# Reviewing a nanobody against a stress-response A/B barrel protein

The target, a stress-response A/B barrel domain-containing protein from Actinomycetes, poses a mixed chemical problem. Its site combines helices rich in charged and amide side chains with a strand bearing a tryptophan. A binder has to replace the water around those polar groups with suitable partners while fitting the nonpolar patches between them.

All structures and binding changes described here were computed, and none was confirmed by measurement. Numbering runs sequentially along each chain and follows no antibody scheme.

Target sequence: MITHIALFKLKDGIERSSPSVVEAEKFARAVGSHVPELVDWRVGWNMVDRDISYDFAVIGVLPDLAALEKYQANAFHQESVQKWREISDWVVADLEDS

Starting nanobody: EVQLVESGGGLVQAGGSLRLSCAASGFTFSRAILTWYRQAPGKEREWVAAITPYSVTDYADSVKGRFTISRDNSKNTVYLQMNSLKPEDTAVYYCNVRVDYRYVGPKFYWGQGTQVTVSS

Here is the predicted structure of the unmutated complex.
């Protein structure tokens, strides 16, 4: 099992209420139902504001590297990534289960 | 300095075949995700096919079984073999690359496109 984690930080001057963020959030929340290889999918906004905090996070669970590659190739996921690209920067970690 | 140059488009009769090529430079090709998109007149750009660094592929339902995406890392080139072409495949075909940047995330780059016209 692979746990895929992405932490997003909105670009300067972009607010959560803006139409581009509302649309990007809608896509991110829908990824779990559009990528059959995902075993689990969780997303959410940061609730504790610290200097090291990111703004939005996604967590996906995938069975193996082949599934992770299918996730990366998936059309709906790629569209979501392109929307987030316009409004944010982010970092990724892929964890191997125990 | 990322560059993508598509070629291989043209006019073909329905049922025919074309092979598109996209020559790439300015990034580590072997680590990139390459994608073909197309845009017909008056329509939104449509995702067609993607290939990952480990050659895992995915296709739009409308092209499955007819189109094959492939890559040649030694030539920094991605291909789209299009068989059994239909008039509805008429579009400008664009090469797209996802390049990952540490601490920023992925950025996407586009070629200029190549016209494919399928006559009935």
């Amino acid at each position: 099992m692979i746990t895929h984690i992405a932490l997003f930080k909105l670009k300067d001057g972009i607010e959560r209420s803006s139409p581009s963020v509302v649309e990007a959030e809608k896509f991110a929340r829908a990824v779990g139902s559009h990528v059959p290889e995902l075993v689990d999918w969780r997303v959410g906004w940061n609730m504790v504001d610290r200097d090291i905090s990111y703004d939005f996070a996604v967590i996906g669970v995938l069975p193996d590297l082949a599934a992770l590659e299918k996730y990366q190739a998936n059309a709906f996921h790629q569209e979501s990534v392109q929307k987030w690209r316009e409004i944010s920067d982010w970092v990724v970690a892929d964890l191997e289960d125990s | 300095e990322v560059q993508l140059v598509e070629s291989g488009g043209g006019l073909v009769q329905a049922g025919g075949s074309l092979r598109l090529s996209c020559a790439a430079s300015g990034f580590t090709f072997s680590r990139a995700i390459l994608t073909w998109y197309r845009q017909a007149p008056g329509k939104e750009r449509e995702w067609v096919a993607a290939i990952t660094p480990y050659s895992v592929t995915d296709y739009a339902d409308s092209v499955k079984g007819r189109f094959t995406i492939s890559r040649d890392n030694s030539k920094n080139t991605v291909y789209l073999q299009m068989n059994s072409l239909k008039p509805e495949d008429t579009a400008v075909y664009y090469c797209n690359v996802r390049v990952d940047y540490r601490y920023v995330g992925p950025k996407f780059y586009w070629g200029q496109g190549t016209q494919v016209t399928v006559s009935s």

In the starting model, the binder's CDR1, CDR2 and framework lay against the target's helices, while CDR3 reached target R85 and paired with the backbone of W90. Every mutation below was made in the binder and judged against the working design, the best one up to that point.

## CDR3 at the helices and strand

Under R98P, interaction with the target was predicted to be favoured, and this variant became the working design. The CDR3 arginine had hydrogen-bonded to target Q72, whereas proline made no steady contact. Binder W47 gained a hydrogen bond to target Q78, and binder K107 eased away from target R85. Proline restricts the backbone, so a better-set loop may have outweighed the lost bond.

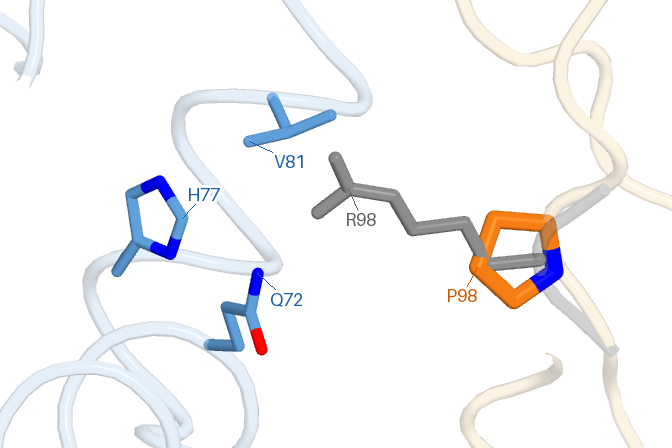
R98P near target Q72, H77 and V81, with the old side chain in gray, the new one in orange and target residues in blue. Only one of the repeated predictions is pictured each time, with dashes for its possible hydrogen bonds; the discussion ignores those that don't recur across predictions.

The V104F variant was predicted to associate far less readily. Phenylalanine kept valine's backbone hydrogen bonds to target R85 and W90 and added contact with D89. An aromatic ring is probably a poor neighbour for that carboxylate, although the contacts alone did not explain so large a decline.

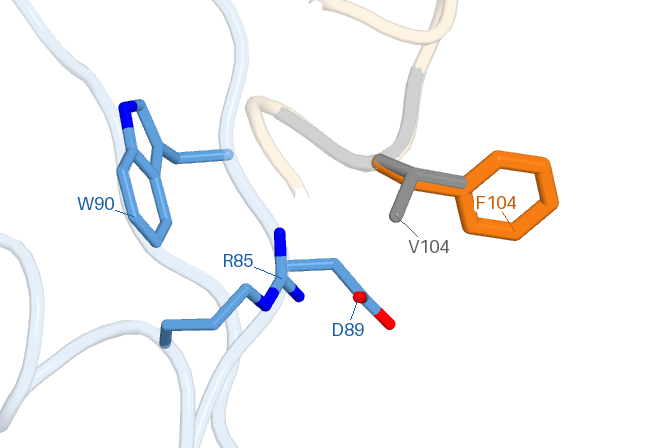
V104F beside target R85, D89 and W90.

G105A hurt modelled binding badly. Glycine had paired with the backbone of target W90. Alanine instead rested against R85 and W90 and made a backbone hydrogen bond to D89, while binder V104 lost its bonds to R85 and W90. Even a methyl group seemed enough to displace the loop.

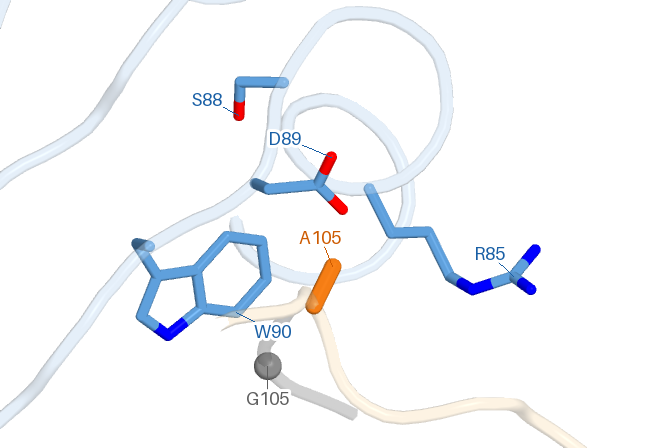
G105A among target R85, S88, D89 and W90.

## CDR2 and the CDR3 loop

Y54S improved predicted affinity and was carried forward. The CDR2 tyrosine had leaned against target E69 and bonded to it through the backbone. Serine offered a side-chain hydrogen bond, a natural match for a carboxylate. Binder I33 gained contact with target A73, and binder Y37 a bond to Q78. Binder A50, V56 and T57 lost interactions with target A73, E69 and K70, respectively, so the gain may reflect a wider resettling.

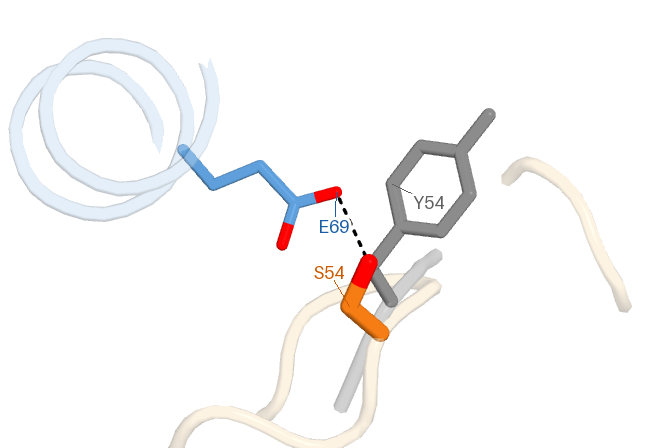
Y54S next to target E69.

With A50I/Y103I/K107E, the computed interaction was strongly disfavoured, and no reliable complex emerged. The original residues had only grazed the target: A50 at A73, Y103 along D89 to V91, and K107 at R85. This variant could not separate their effects.

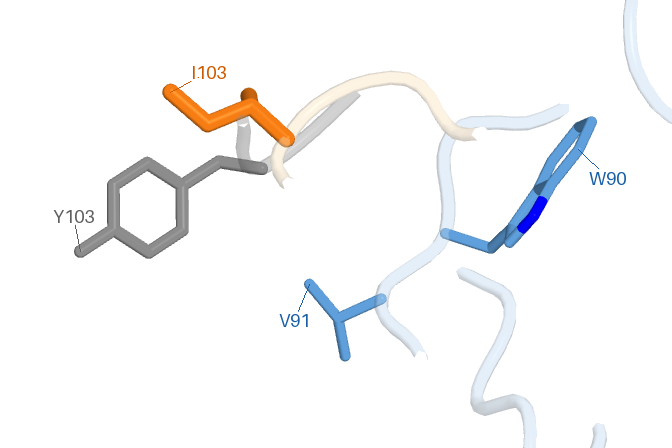
The Y103I mutation beside target W90 and V91.

P106A was expected to associate much less readily, and its placement was uncertain. Proline had rested on target W90 and made a backbone hydrogen bond to R85. In this sequence, the loop may have depended on the ring's rigidity or its fit against the tryptophan.

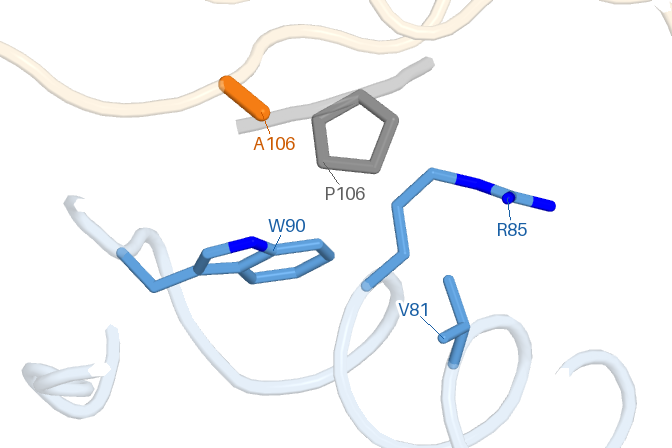
P106A near target V81, R85 and W90.

T52P/Y103L/G105D sharply hurt predicted binding and gave no dependable model. Binder T52 had hydrogen-bonded to target E69, Y103 had skimmed the strand, and G105 had paired with W90. Proline removed a hydroxyl, and aspartate put a side chain where alanine had already fared poorly. Either could have contributed.

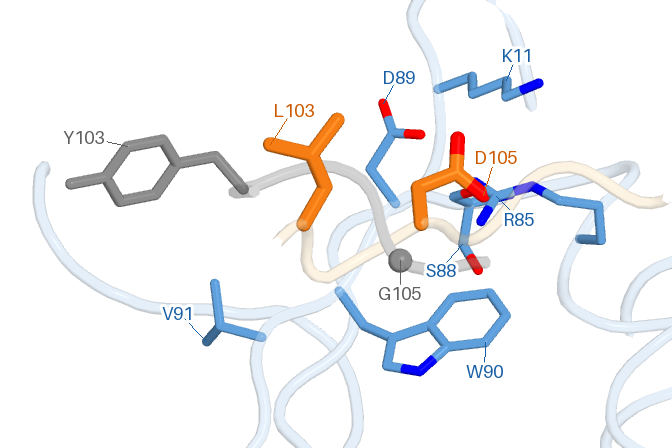
G105D and Y103L laid onto the earlier design's pose, near target K11, R85 and S88 to V91.

For T52N/V56L/P106V, predicted affinity fell steeply, with no trustworthy binding geometry. Binder T52 had engaged target E69, V56 had lain against K70, and P106 had met R85 and W90. Both CDR2 and CDR3 changed, so the cause remained open.

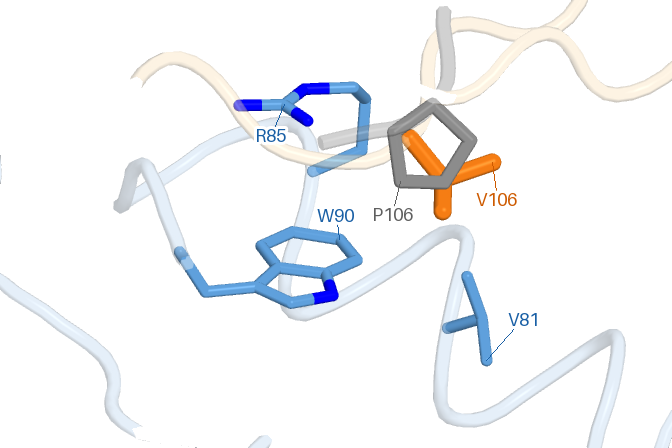
P106V laid onto the earlier design's pose, near target V81, R85 and W90.

## The flanks of the strand contact

Under K107E alone, the modelled interaction was heavily disfavoured. A negative charge near target R85 might look attractive, but glutamate, like lysine, only brushed it. Hydrogen bonds were lost from binder Y37 to target Q78, V104 to R85, and G105 to W90. The mutation apparently disturbed the loop without gaining a salt bridge.

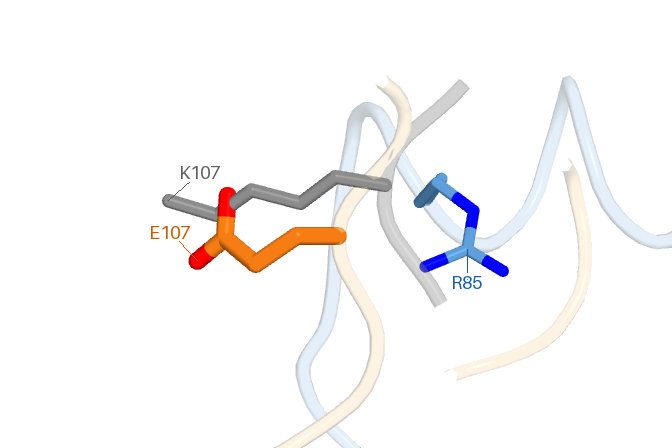
K107E beside target R85.

Y103F was predicted to associate about as readily as the working design and was not kept. Both rings made only light contact with target D89, W90 and V91, suggesting that the tyrosine hydroxyl contributed little.

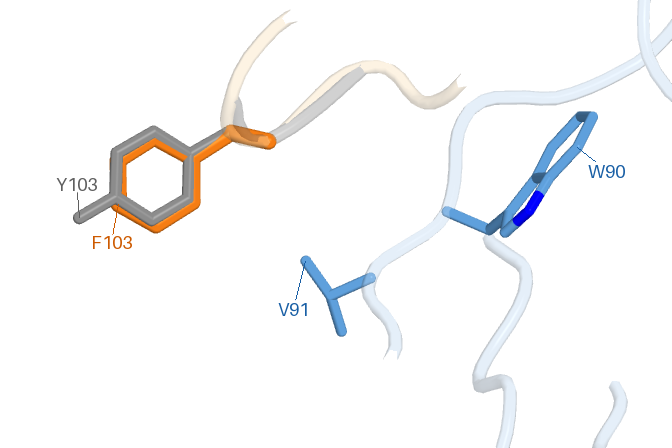
Y103F alongside target W90 and V91.

## Around the helical glutamines

T35G greatly hurt computed binding and left the complex poorly defined. The CDR1 threonine had hydrogen-bonded to target Q78, as had binder Y37 and W47. Glycine removed one of that amide's partners and may also have loosened the binder's own structure.

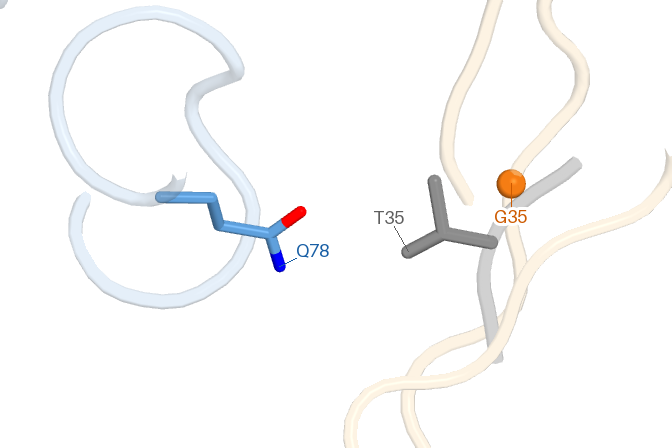
T35G opposite target Q78.

The reversion P98R lowered predicted affinity. Where proline had made no steady contact, arginine only grazed target Q72 and H77. Binder K107 regained contact with target R85, but binder F108 lost its own, and binder W47's bond to target Q78 disappeared. That bond had now come and gone with proline, supporting an indirect role for this position.

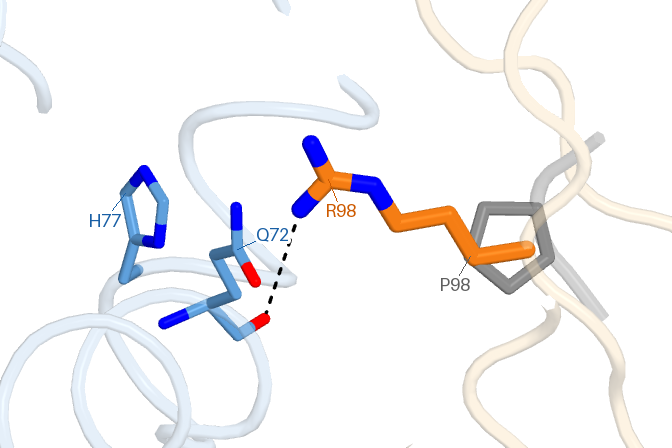
P98R near target Q72 and H77.

With I33F/Y103W/G105Y, interaction was predicted to be strongly disfavoured, and the binder could not be placed reliably. Its I33 had fitted against target Q72 and A73, Y103 had skirted the strand, and G105 had paired with W90. Crowding was plausible, especially at 105, but no mutation was isolated.

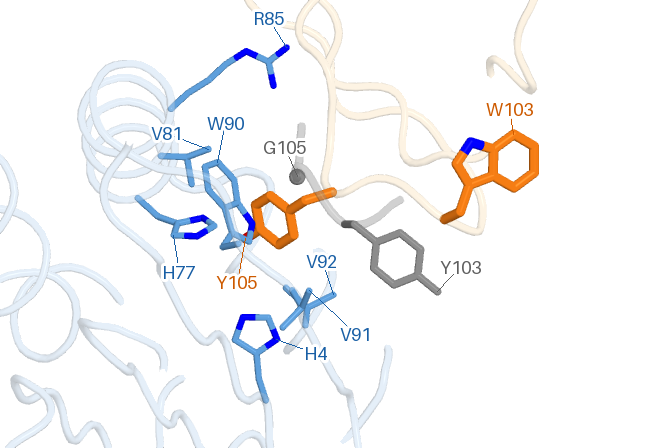
G105Y and Y103W laid out among target H4, H77, V81, R85 and W90 to V92.

## CDR2 and the CDR3 backbone contacts

S54T was expected to associate about as readily as the working design, so serine stayed. Threonine kept the hydrogen bond to target E69 and also nestled against it, while binder T57 regained its backbone bond to target K70. Either small hydroxyl residue seemed to suffice.

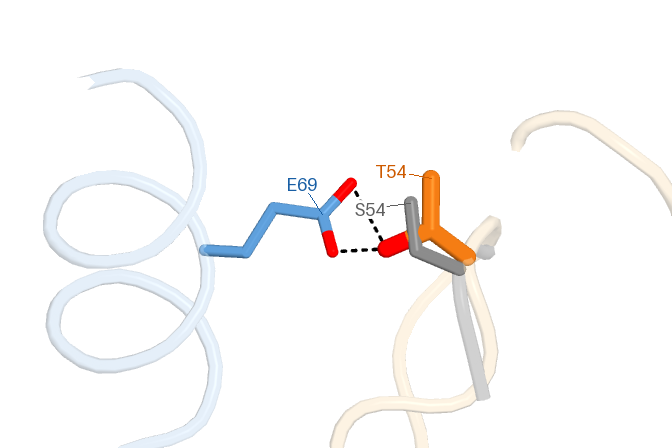
S54T next to target E69.

D58P/V104S/P106A helped predicted binding and became the working design. In CDR2, D58 had made no steady contact, and proline lightly touched target A73. Serine kept position 104's backbone bonds to target R85 and W90. Alanine kept position 106's bond to R85 but gave up contact with W90, and binder F108 drew away from R85. These contacts did not explain the gain. P106A alone had fared very poorly, so its effect evidently depended on the accompanying mutations.

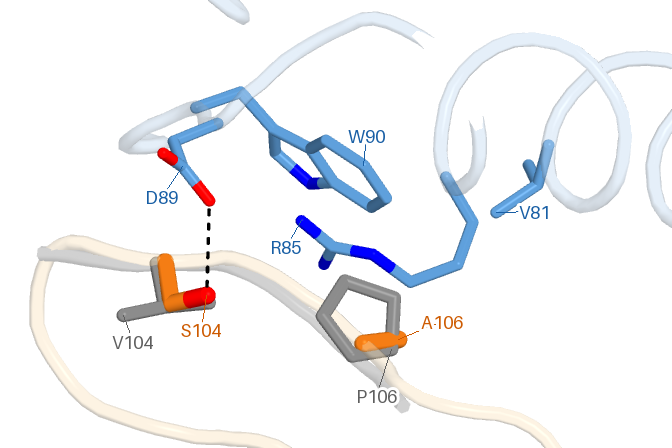
V104S and P106A near target V81, R85, D89 and W90.

For S104G/A106W/F108N, computed affinity dropped sharply, and no credible arrangement was found. Binder S104 and A106 had supplied backbone bonds to the target, and F108 had covered target V81 and Q82. Added flexibility, added bulk and the loss of an aromatic surface were all possible causes.

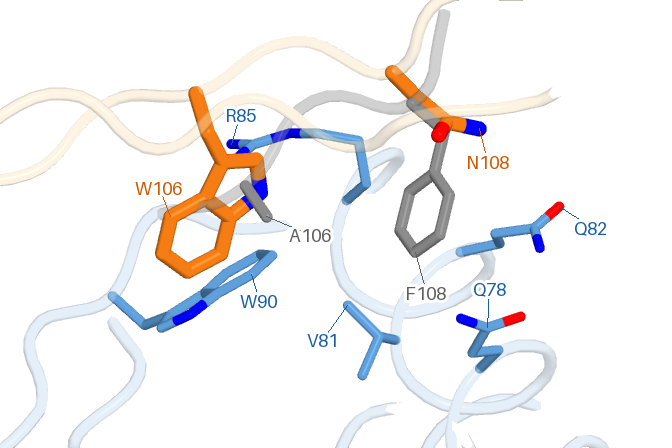
A106W and F108N laid onto the earlier design's pose, near target Q78, V81, Q82, R85 and W90.

Under P58D/S104T/A106P, the predicted interaction was disfavoured. Aspartate lost proline's light touch on target A73. The backbone bonds at 104 and 106 persisted, while threonine added contact with target D89 and proline again met W90. As with V104F, reaching D89 accompanied a decline, though here the mutations could not be disentangled.

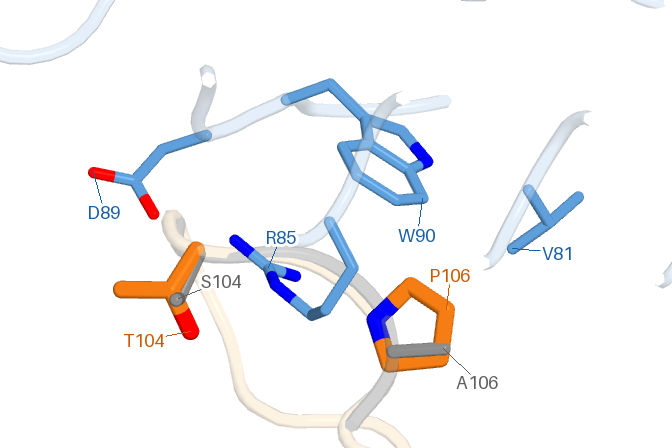
S104T and A106P near target V81, R85, D89 and W90.

## What the target asks of a binder

The best design carried Y54S/D58P/R98P/V104S/P106A. It was predicted to bind far better than the starting nanobody, with a confidently modelled interface.

Final sequence: EVQLVESGGGLVQAGGSLRLSCAASGFTFSRAILTWYRQAPGKEREWVAAITPSSVTPYADSVKGRFTISRDNSKNTVYLQMNSLKPEDTAVYYCNVPVDYRYSGAKFYWGQGTQVTVSS

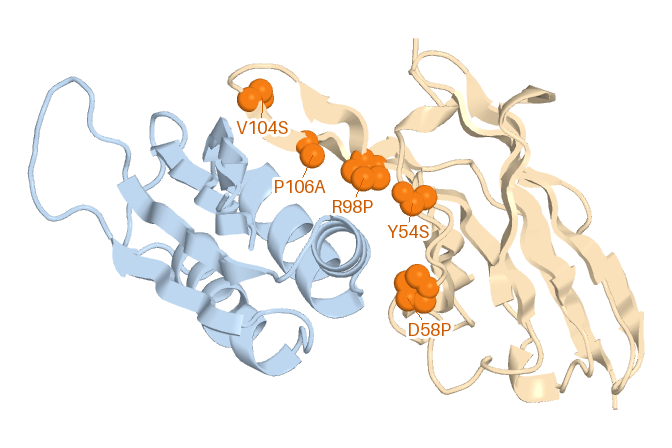
The final complex, with the target in pale blue, the binder in pale orange and side chains that differ from the start as orange spheres.

Along the helices, the predictions favour neutral hydrogen-bonding partners: binder T52 and a serine or threonine at 54 for target E69, and binder T35, Y37 and W47 around target Q78, with Y37 also serving Q82. Nonpolar contacts fill the gaps, with binder I33 on target Q72 and A73, W47 on A75, V56 on K70, and F108 on V81 and Q82. Of these helix-facing positions, only 35 and 54 were mutated alone.

At target R85 and W90, the predictions favour a compact CDR3 that binds through its backbone, with glycine at 105 and a small residue at 104. Proline is preferred to arginine at 98, and either tyrosine or phenylalanine serves at 103. Alanine at 106 is supported only together with P58 and S104.

The models argue against a side chain at 105, a large ring at 104, glutamate at 107 and glycine at 35. Added contact is worth little in these predictions if it unsettles the backbone pairing with target W90 or the hydrogen bonds around target Q78.